# Side-chain swaps in a minibinder against a Methanomicrobiaceae zinc-binding protein

A phenylalanine stood out among the mostly charged and polar side chains of this site on the target, a zinc-binding protein from Methanomicrobiaceae. All structures were predicted, and outcomes came from scoring the modelled interfaces, not from measurement.

Target: MTDDESPVVLVTCSGISNTGKCTTRAAVQLRQRNPDLIDYHIAASGEGSMAVLEGLDPGSLRVIVIDGCEDFCGRKKAEQCGLVPAGHVVATDCGVVKSGMDEPKFADIEALCRAVKTKMHR

Starting binder, 91 residues: GVMTIEELKEIVKNREPSIETILELYKKIVRYLAGDGAKELLKFIDENFNMAIKDVKSGKMSPDEAYDALVRFIEDNEDKIERLKKKREKQ

A model of the two together, with the target as the first chain:
Amino acid sequence: MTDDESPVVLVTCSGISNTGKCTTRAAVQLRQRNPDLIDYHIAASGEGSMAVLEGLDPGSLRVIVIDGCEDFCGRKKAEQCGLVPAGHVVATDCGVVKSGMDEPKFADIEALCRAVKTKMHR
Amino acid sequence: GVMTIEELKEIVKNREPSIETILELYKKIVRYLAGDGAKELLKFIDENFNMAIKDVKSGKMSPDEAYDALVRFIEDNEDKIERLKKKREKQ
Repeated sequence: MTDDESPVVLVTCSGISNTGKCTTRAAVQLRQRNPDLIDYHIAASGEGSMAVLEGLDPGSLRVIVIDGCEDFCGRKKAEQCGLVPAGHVVATDCGVVKSGMDEPKFADIEALCRAVKTKMHR
Repeated sequence: GVMTIEELKEIVKNREPSIETILELYKKIVRYLAGDGAKELLKFIDENFNMAIKDVKSGKMSPDEAYDALVRFIEDNEDKIERLKKKREKQ
């Protein structure tokens, strides 16, 4: 289904918790650092965010889901939209501790970015 | 012969992590990138170091955690750093 030239879509939880904000920050950083590798970013919490994919064949996309925690908001959104995740990264599995609604720290954003980048190359 | 990622790791290994040592690491990277032609690369480095320093000053991160994260940031973006250096040298 996917190959090395498939468009890459990041689907993030993007909730208001520190872990959800971490998914947003990581996606922004990854796109800024790797514009040639990441084609789209869709936030699960955003209304109409899937409009970016209109006209695209869901089967042609390499979808990487980035969730903040075990609520899996990003994964659920991707599945609701008919997208099959090629990879799934959860911030709490990367050492990010859920701690309210604070802005995520640099080290947590970097840990999540590293985990996602690894999934992009598989 | 300019500074490599491995040389940065050696600097981190041999110093006690603190705000002062993070600032010294930043200064060494700035020297590594000396010259006005490296402004794009300096901005990239500066933005990420400032984020880490802010988190240490606020107590969100220990200096040790920040050092580790900054080293990993450099390693994970080595190809971007090297491309920006070569673009400058070609001018």

That phenylalanine, target Phe106, lay against the binder's third and fourth helices and their connecting loop. The binder also reached the target's positively charged Arg33, Lys105, Arg114 and Lys117. Each trial applied script-chosen swaps to the best binder so far, called the reference.

## Trial 1: Asp55→Gln + Lys60→Leu

Binder Asp55, in helix 3, hydrogen-bonded to the target backbone at Phe106, and loop residue Lys60 did so at Glu103. Both touched target Lys105. Predicted affinity rose, and this variant became the reference.

Gln55 bonded to the backbone of both target Pro104 and Phe106, while Leu60 rested against Glu103 and Lys105. An amide can donate as well as accept hydrogen bonds, and leucine removed a positive charge beside Lys105. Either change may have helped.

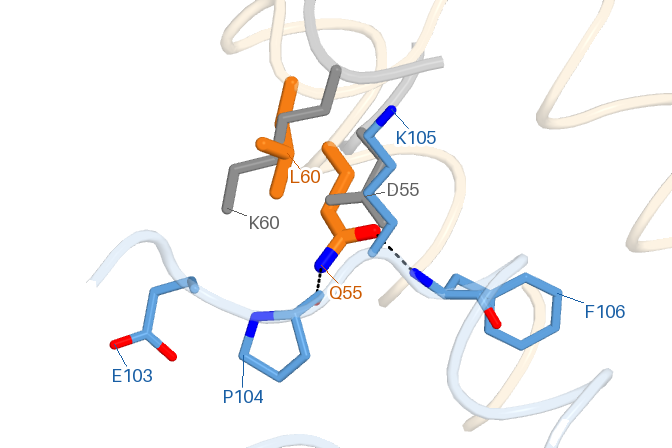
Asp55→Gln + Lys60→Leu beside target Glu103 to Phe106, with old side chains gray, new ones orange and target residues blue. In every panel, a dashed line is a polar contact in that particular model; some don't hold up in repeat predictions, and the text doesn't count them.

## Trial 2: Asn48→Gln + Ala69→Ser

Asn48, in helix 3, hydrogen-bonded to target Arg33 and touched Phe106, while Ala69, in helix 4, sat against target Phe106 and Ala107. The variant ranked far lower and was dropped.

No reliable binding arrangement emerged. A longer amide or an added hydroxyl may have disturbed the fit around Phe106.

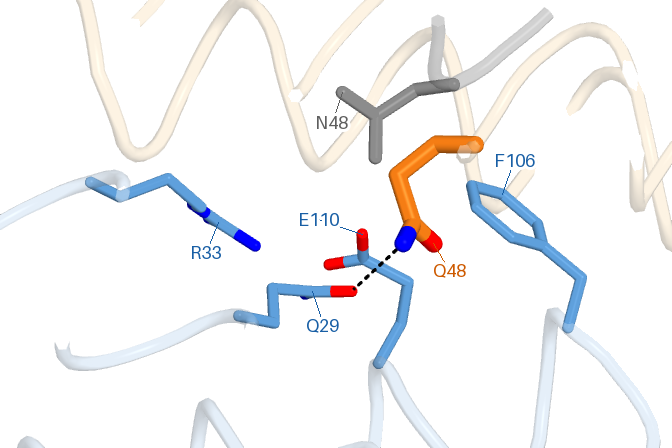
Asn48→Gln near target Gln29, Arg33, Phe106 and Glu110.

## Trial 3: Arg72→Ile + Asp76→Asn

In helix 4, Arg72 held its positive charge near target Arg114. Asp76 formed a salt bridge with that arginine and a backbone hydrogen bond to target Lys117. A large predicted loss left the reference unchanged.

The binder could not be placed with confidence. Neutralizing Asp76 may have cost more than removing repulsion gained, although Ile72 could also have been responsible.

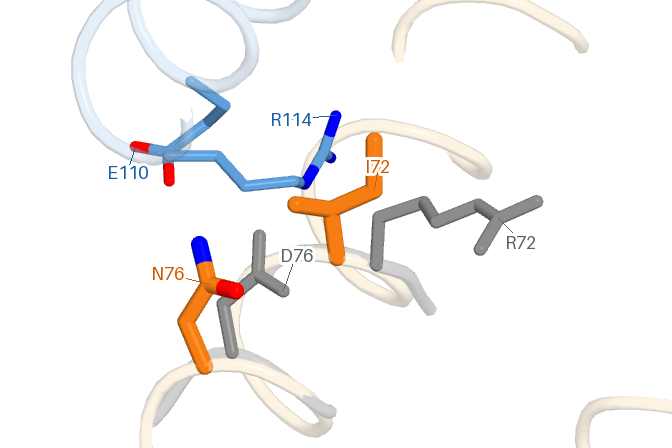
Arg72→Ile + Asp76→Asn, overlaid on the reference pose, near target Glu110 and Arg114.

## Trial 4: Lys28→Arg + Lys80→Arg

Lys28, in helix 2, had no consistent target contact, and Lys80, in helix 4, only grazed target Gln32 and Arg33. Predicted affinity was essentially unchanged, and neither swap was kept.

Arg80 hydrogen-bonded to the Gln32 backbone, but binder Asp76 lost its salt bridge, among other shifts. Gains and losses may have cancelled.

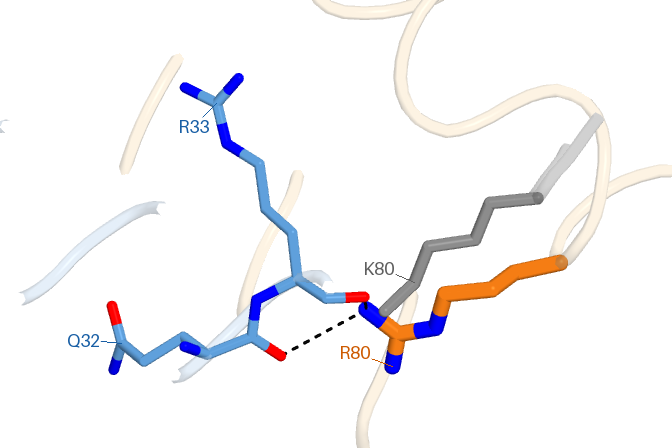
Lys80→Arg beside target Gln32 and Arg33.

## Trial 5: Pro63→Glu + Asp76→Asn

Pro63, early in helix 4, made no lasting contact with the target, whereas Asp76 paired with target Arg114. The variant was far inferior by the score and was discarded.

Its position on the target was uncertain. A second loss involving Asn76 suggested that the negative charge mattered, though replacing proline could also have altered the helix.

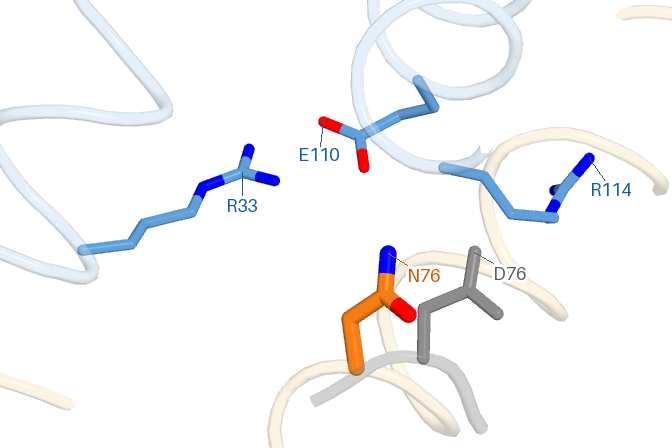
Asp76→Asn, overlaid on the reference pose, with target Arg33, Glu110 and Arg114.

## Trial 6: Ala52→Leu + Phe73→Met

Ala52, in helix 3, and Phe73, in helix 4, both touched target Phe106, and Phe73 also reached target Arg33 and Glu110. Predicted affinity fell steeply, so the reference stood.

There was no dependable complex to inspect. Leucine may have crowded Phe106, or flexible methionine may have been a poor substitute for a flat ring.

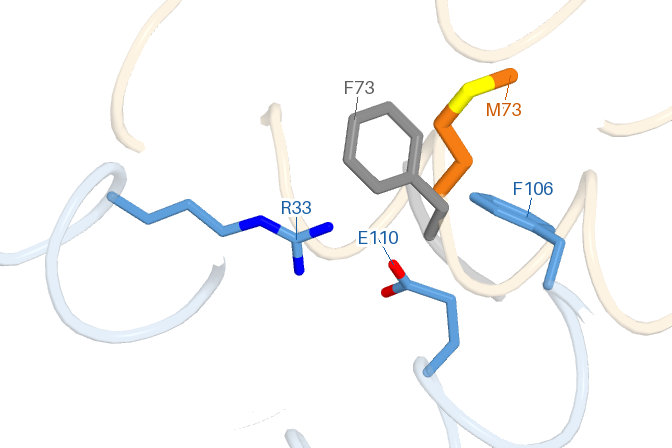
Phe73→Met, overlaid on the reference pose, among target Arg33, Phe106 and Glu110.

## Trial 7: Leu41→Phe + Phe44→Val

In helix 3, Leu41 had no regular partner on the target, while Phe44 lay against target Arg33. The pair brought a large predicted gain and was carried forward.

Phe41 took over the Arg33 contact, Val44 met target Gln32, and binder Asn48 moved its hydrogen bond from Arg33 to target Gln29. Aromatic rings pack well against arginine, and position 41 may have offered a better approach, but neither swap was tested alone.

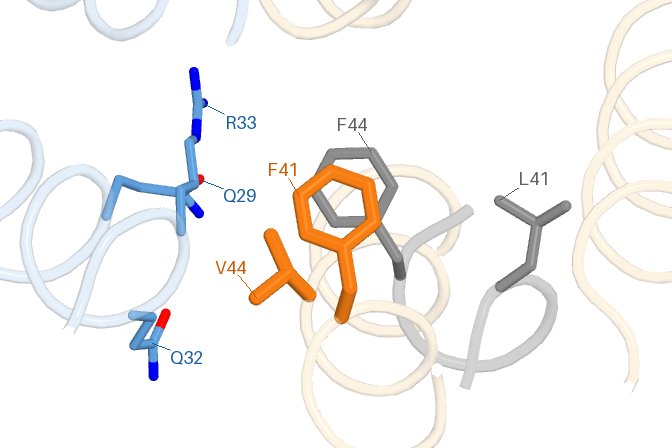
Leu41→Phe + Phe44→Val facing target Gln29, Gln32 and Arg33.

## Trial 8: Pro17→Ala + Asp76→Asn

Loop residue Pro17 lacked any steady target contact. Asp76 still bridged to target Arg114, while also lying near negatively charged Glu110. This variant ranked far lower than the new reference and was rejected.

Again, no trustworthy placement emerged. Asn76 had now accompanied large losses with three different partners, making it the likely cause.

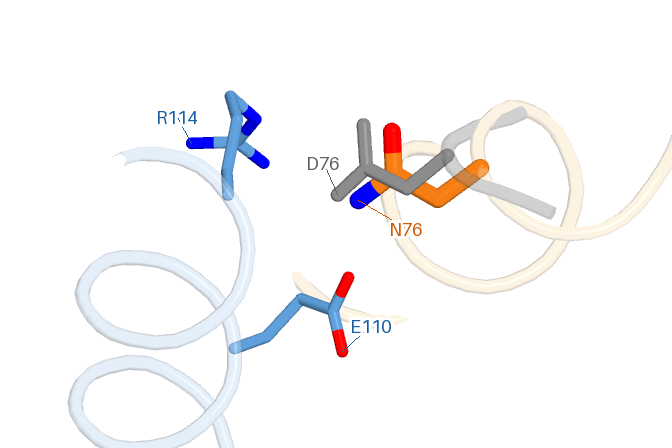
Asp76→Asn, overlaid on the reference pose, beside target Glu110 and Arg114.

## Trial 9: Met61→Ile + Phe73→Leu

Met61, in the loop, touched target Lys105 and Phe106, while Phe73 spanned target Arg33, Phe106 and Glu110. Predicted affinity fell, and the swaps were set aside.

Both new residues lost Phe106 while keeping their other partners, and binder Glu65 lost its salt bridge to Lys105. The shorter side chains probably covered Phe106 less well, even though binder Ala52 and Gln55 gained contact with it.

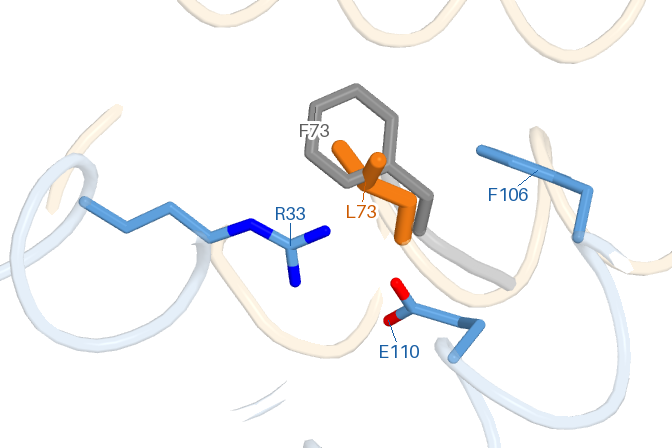
Phe73→Leu among target Arg33, Phe106 and Glu110.

## Trial 10: Val44→Ala + Glu47→Asp

In helix 3, Val44 rested on target Gln32, which Glu47 only brushed. The result was a large predicted loss, and the reference stayed.

Ala44 and Asp47 hardly reached the target, and binder Phe73 lost contact with Phe106. Shortening both side chains may have removed support against the target helix and loosened packing elsewhere.

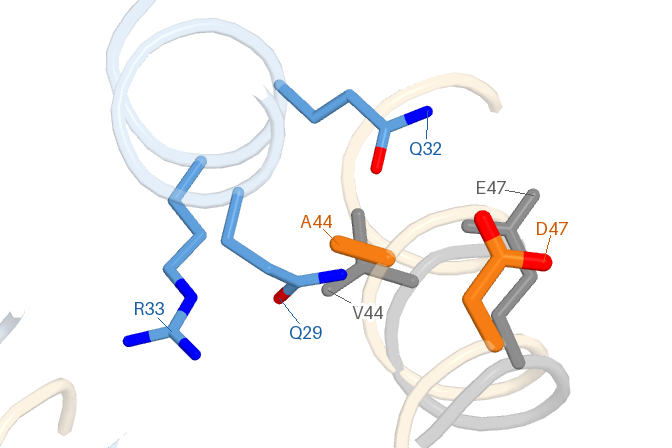
Val44→Ala + Glu47→Asp opposite target Gln29, Gln32 and Arg33.

## Trial 11: Arg72→His + Asp76→Ser

Both original residues leaned on target Arg114, Arg72 with a matching charge and Asp76 with an opposite one. The variant was inferior by the score and was not kept.

His72 hydrogen-bonded to Arg114, while Ser76 retained only the backbone bond to target Lys117. Binder Phe73 also lost Phe106. The new hydrogen bond apparently could not make up for the missing salt bridge and packing.

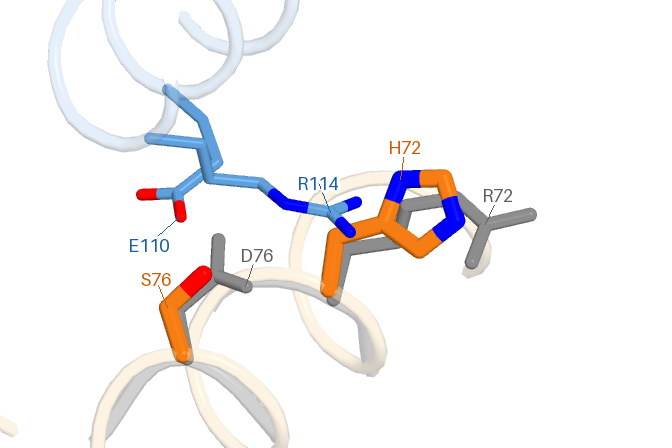
Arg72→His + Asp76→Ser near target Glu110 and Arg114.

## Trial 12: Gln55→Leu + Leu60→Tyr

Gln55 bonded to the target backbone at Pro104 and Phe106, and both it and Leu60 touched target Lys105. Predicted affinity fell sharply, leaving the reference in place.

The modelled complex was too uncertain to read. Leucine's side chain cannot form hydrogen bonds, a plausible cause, although tyrosine's bulk may have contributed.

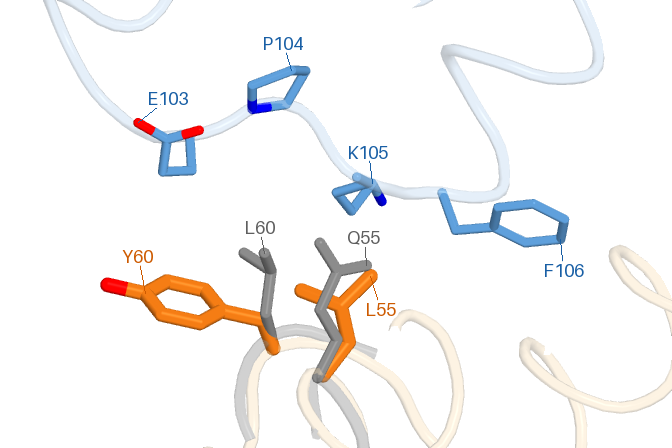
Gln55→Leu + Leu60→Tyr, overlaid on the reference pose, along target Glu103 to Phe106.

## Trial 13: Ala52→Glu + Asp76→Leu

Ala52 lightly touched target Phe106, and Asp76 engaged target Arg114 and Lys117. The pair ranked far lower and was dropped.

No convincing docked position was found. Leucine could not form the salt bridge, and glutamate would have put a charge beside a hydrophobic ring. Either could explain the loss.

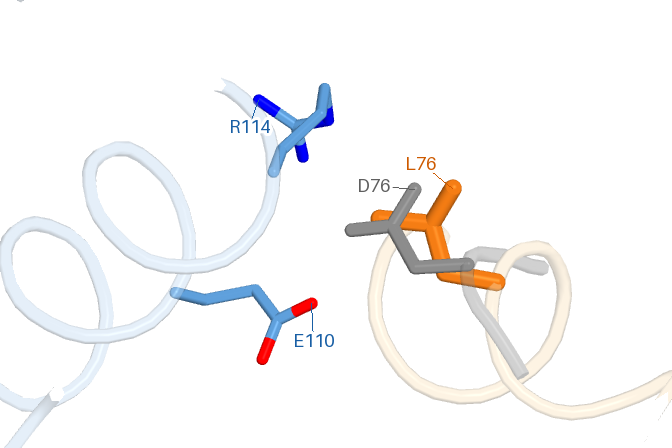
Asp76→Leu, overlaid on the reference pose, near target Glu110 and Arg114.

## Trial 14: Leu60→Tyr + Leu70→Asn

Leu60 contacted target Lys105, and Leu70, in helix 4, contacted target Phe106. A predicted loss followed, so both leucines stayed.

Tyr60 kept Lys105 and hydrogen-bonded to the backbone of target Glu103, but Asn70 scarcely reached Phe106, and binder Phe41 lost Arg33. Poorer packing seemingly outweighed even new salt bridges from binder Glu75 and Asp79 to target Arg114 and Lys117, respectively.

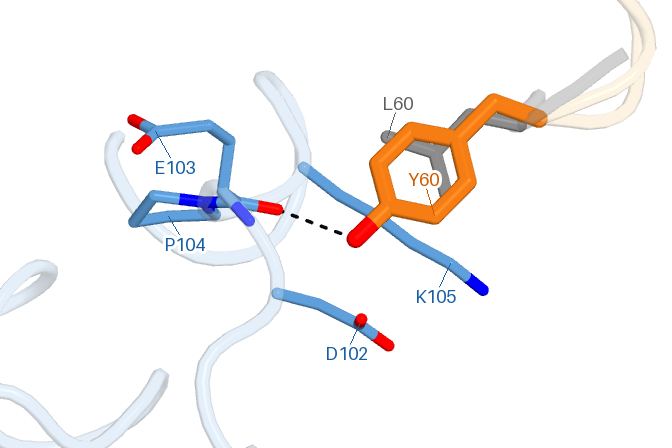
Leu60→Tyr beside target Asp102 to Lys105.

## Trial 15: Gln55→Asp + Arg72→Glu

Gln55 held the target backbone at Pro104 and Phe106, while Arg72 lay against target Arg114. By the score this variant was far inferior, and it was discarded.

Its binding arrangement remained unresolved, so contacts could not explain the result. Glutamate looked complementary to Arg114, and the starting binder had tolerated Asp55. Losing glutamine's hydrogen-bond donor may have been part of the cost.

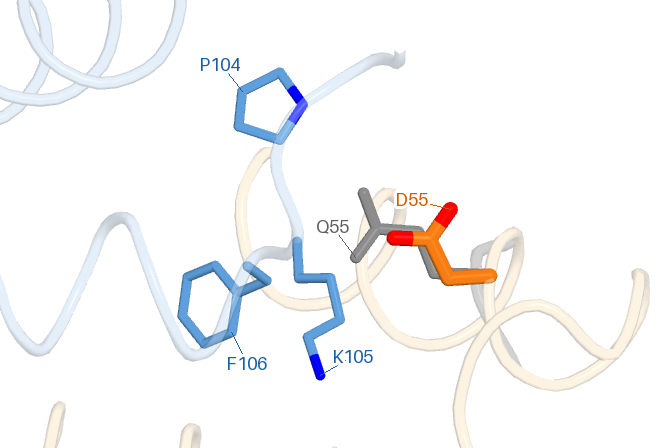
Gln55→Asp, overlaid on the reference pose, beside target Pro104, Lys105 and Phe106.

## Trial 16: Val44→Asp + Phe73→Leu

Val44 touched target Gln32, and Phe73 lay across target Arg33, Phe106 and Glu110. The variant ranked lower, and the reference held.

Asp44 traded Gln32 for a salt bridge with Arg33, while Leu73 kept Phe106 and Glu110 but lost Arg33. In both of its trials, Leu73 missed one of phenylalanine's partners, suggesting that it was too small to span them.

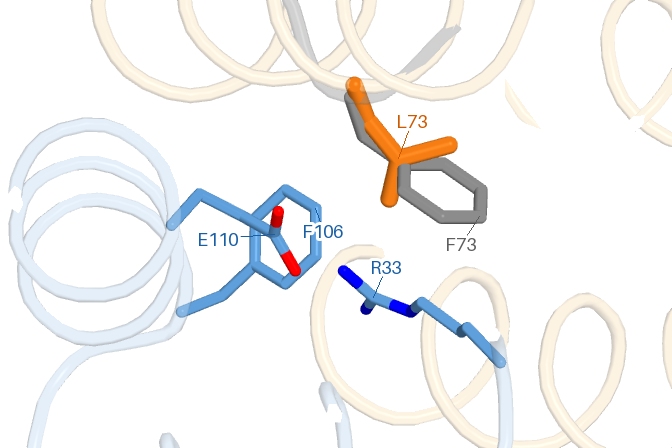
Phe73→Leu with target Arg33, Phe106 and Glu110.

## What this target wants from a binder

The best design came from trial 7 and ranked far higher than the start. It carried Leu41→Phe + Phe44→Val + Asp55→Gln + Lys60→Leu, and its interface was predicted with confidence.

Final binder: GVMTIEELKEIVKNREPSIETILELYKKIVRYLAGDGAKEFLKVIDENFNMAIKQVKSGLMSPDEAYDALVRFIEDNEDKIERLKKKREKQ

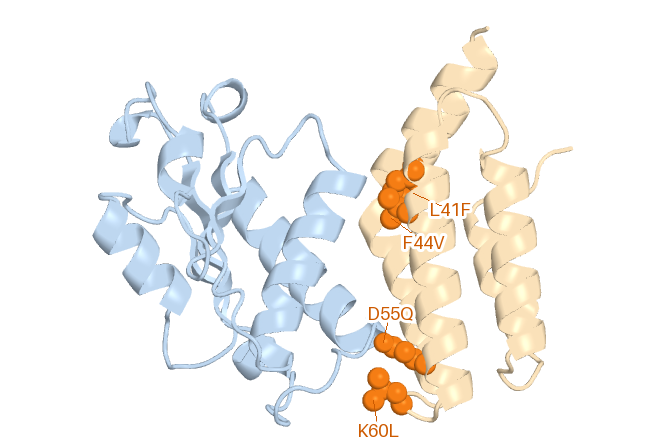
The whole final complex, with the target pale blue, the binder pale orange and side chains that differ from the start as orange spheres.

The predictions favored a close-fitting, largely hydrophobic pocket for target Phe106, lined by binder Asn48, Met51, Met61, small Ala69, Leu70 and aromatic Phe73. Toward target Arg33 and Gln32, they favored a ring at binder position 41 together with valine at 44. Along target Pro104 to Phe106, they favored an amide at 55 for backbone hydrogen bonds, with Leu60 and Glu65 meeting Lys105. Opposite target Arg114, they favored negatively charged Asp76.

Because swaps came in pairs, these individual preferences remain inferences. The predictions argued most consistently against neutralizing Asp76 or replacing the ring of Phe73. They also disfavored removing the Gln55 amide, shortening positions 44 and 47 together, and adding bulk or polarity around Phe106. New salt bridges did not rescue variants that gave up packing.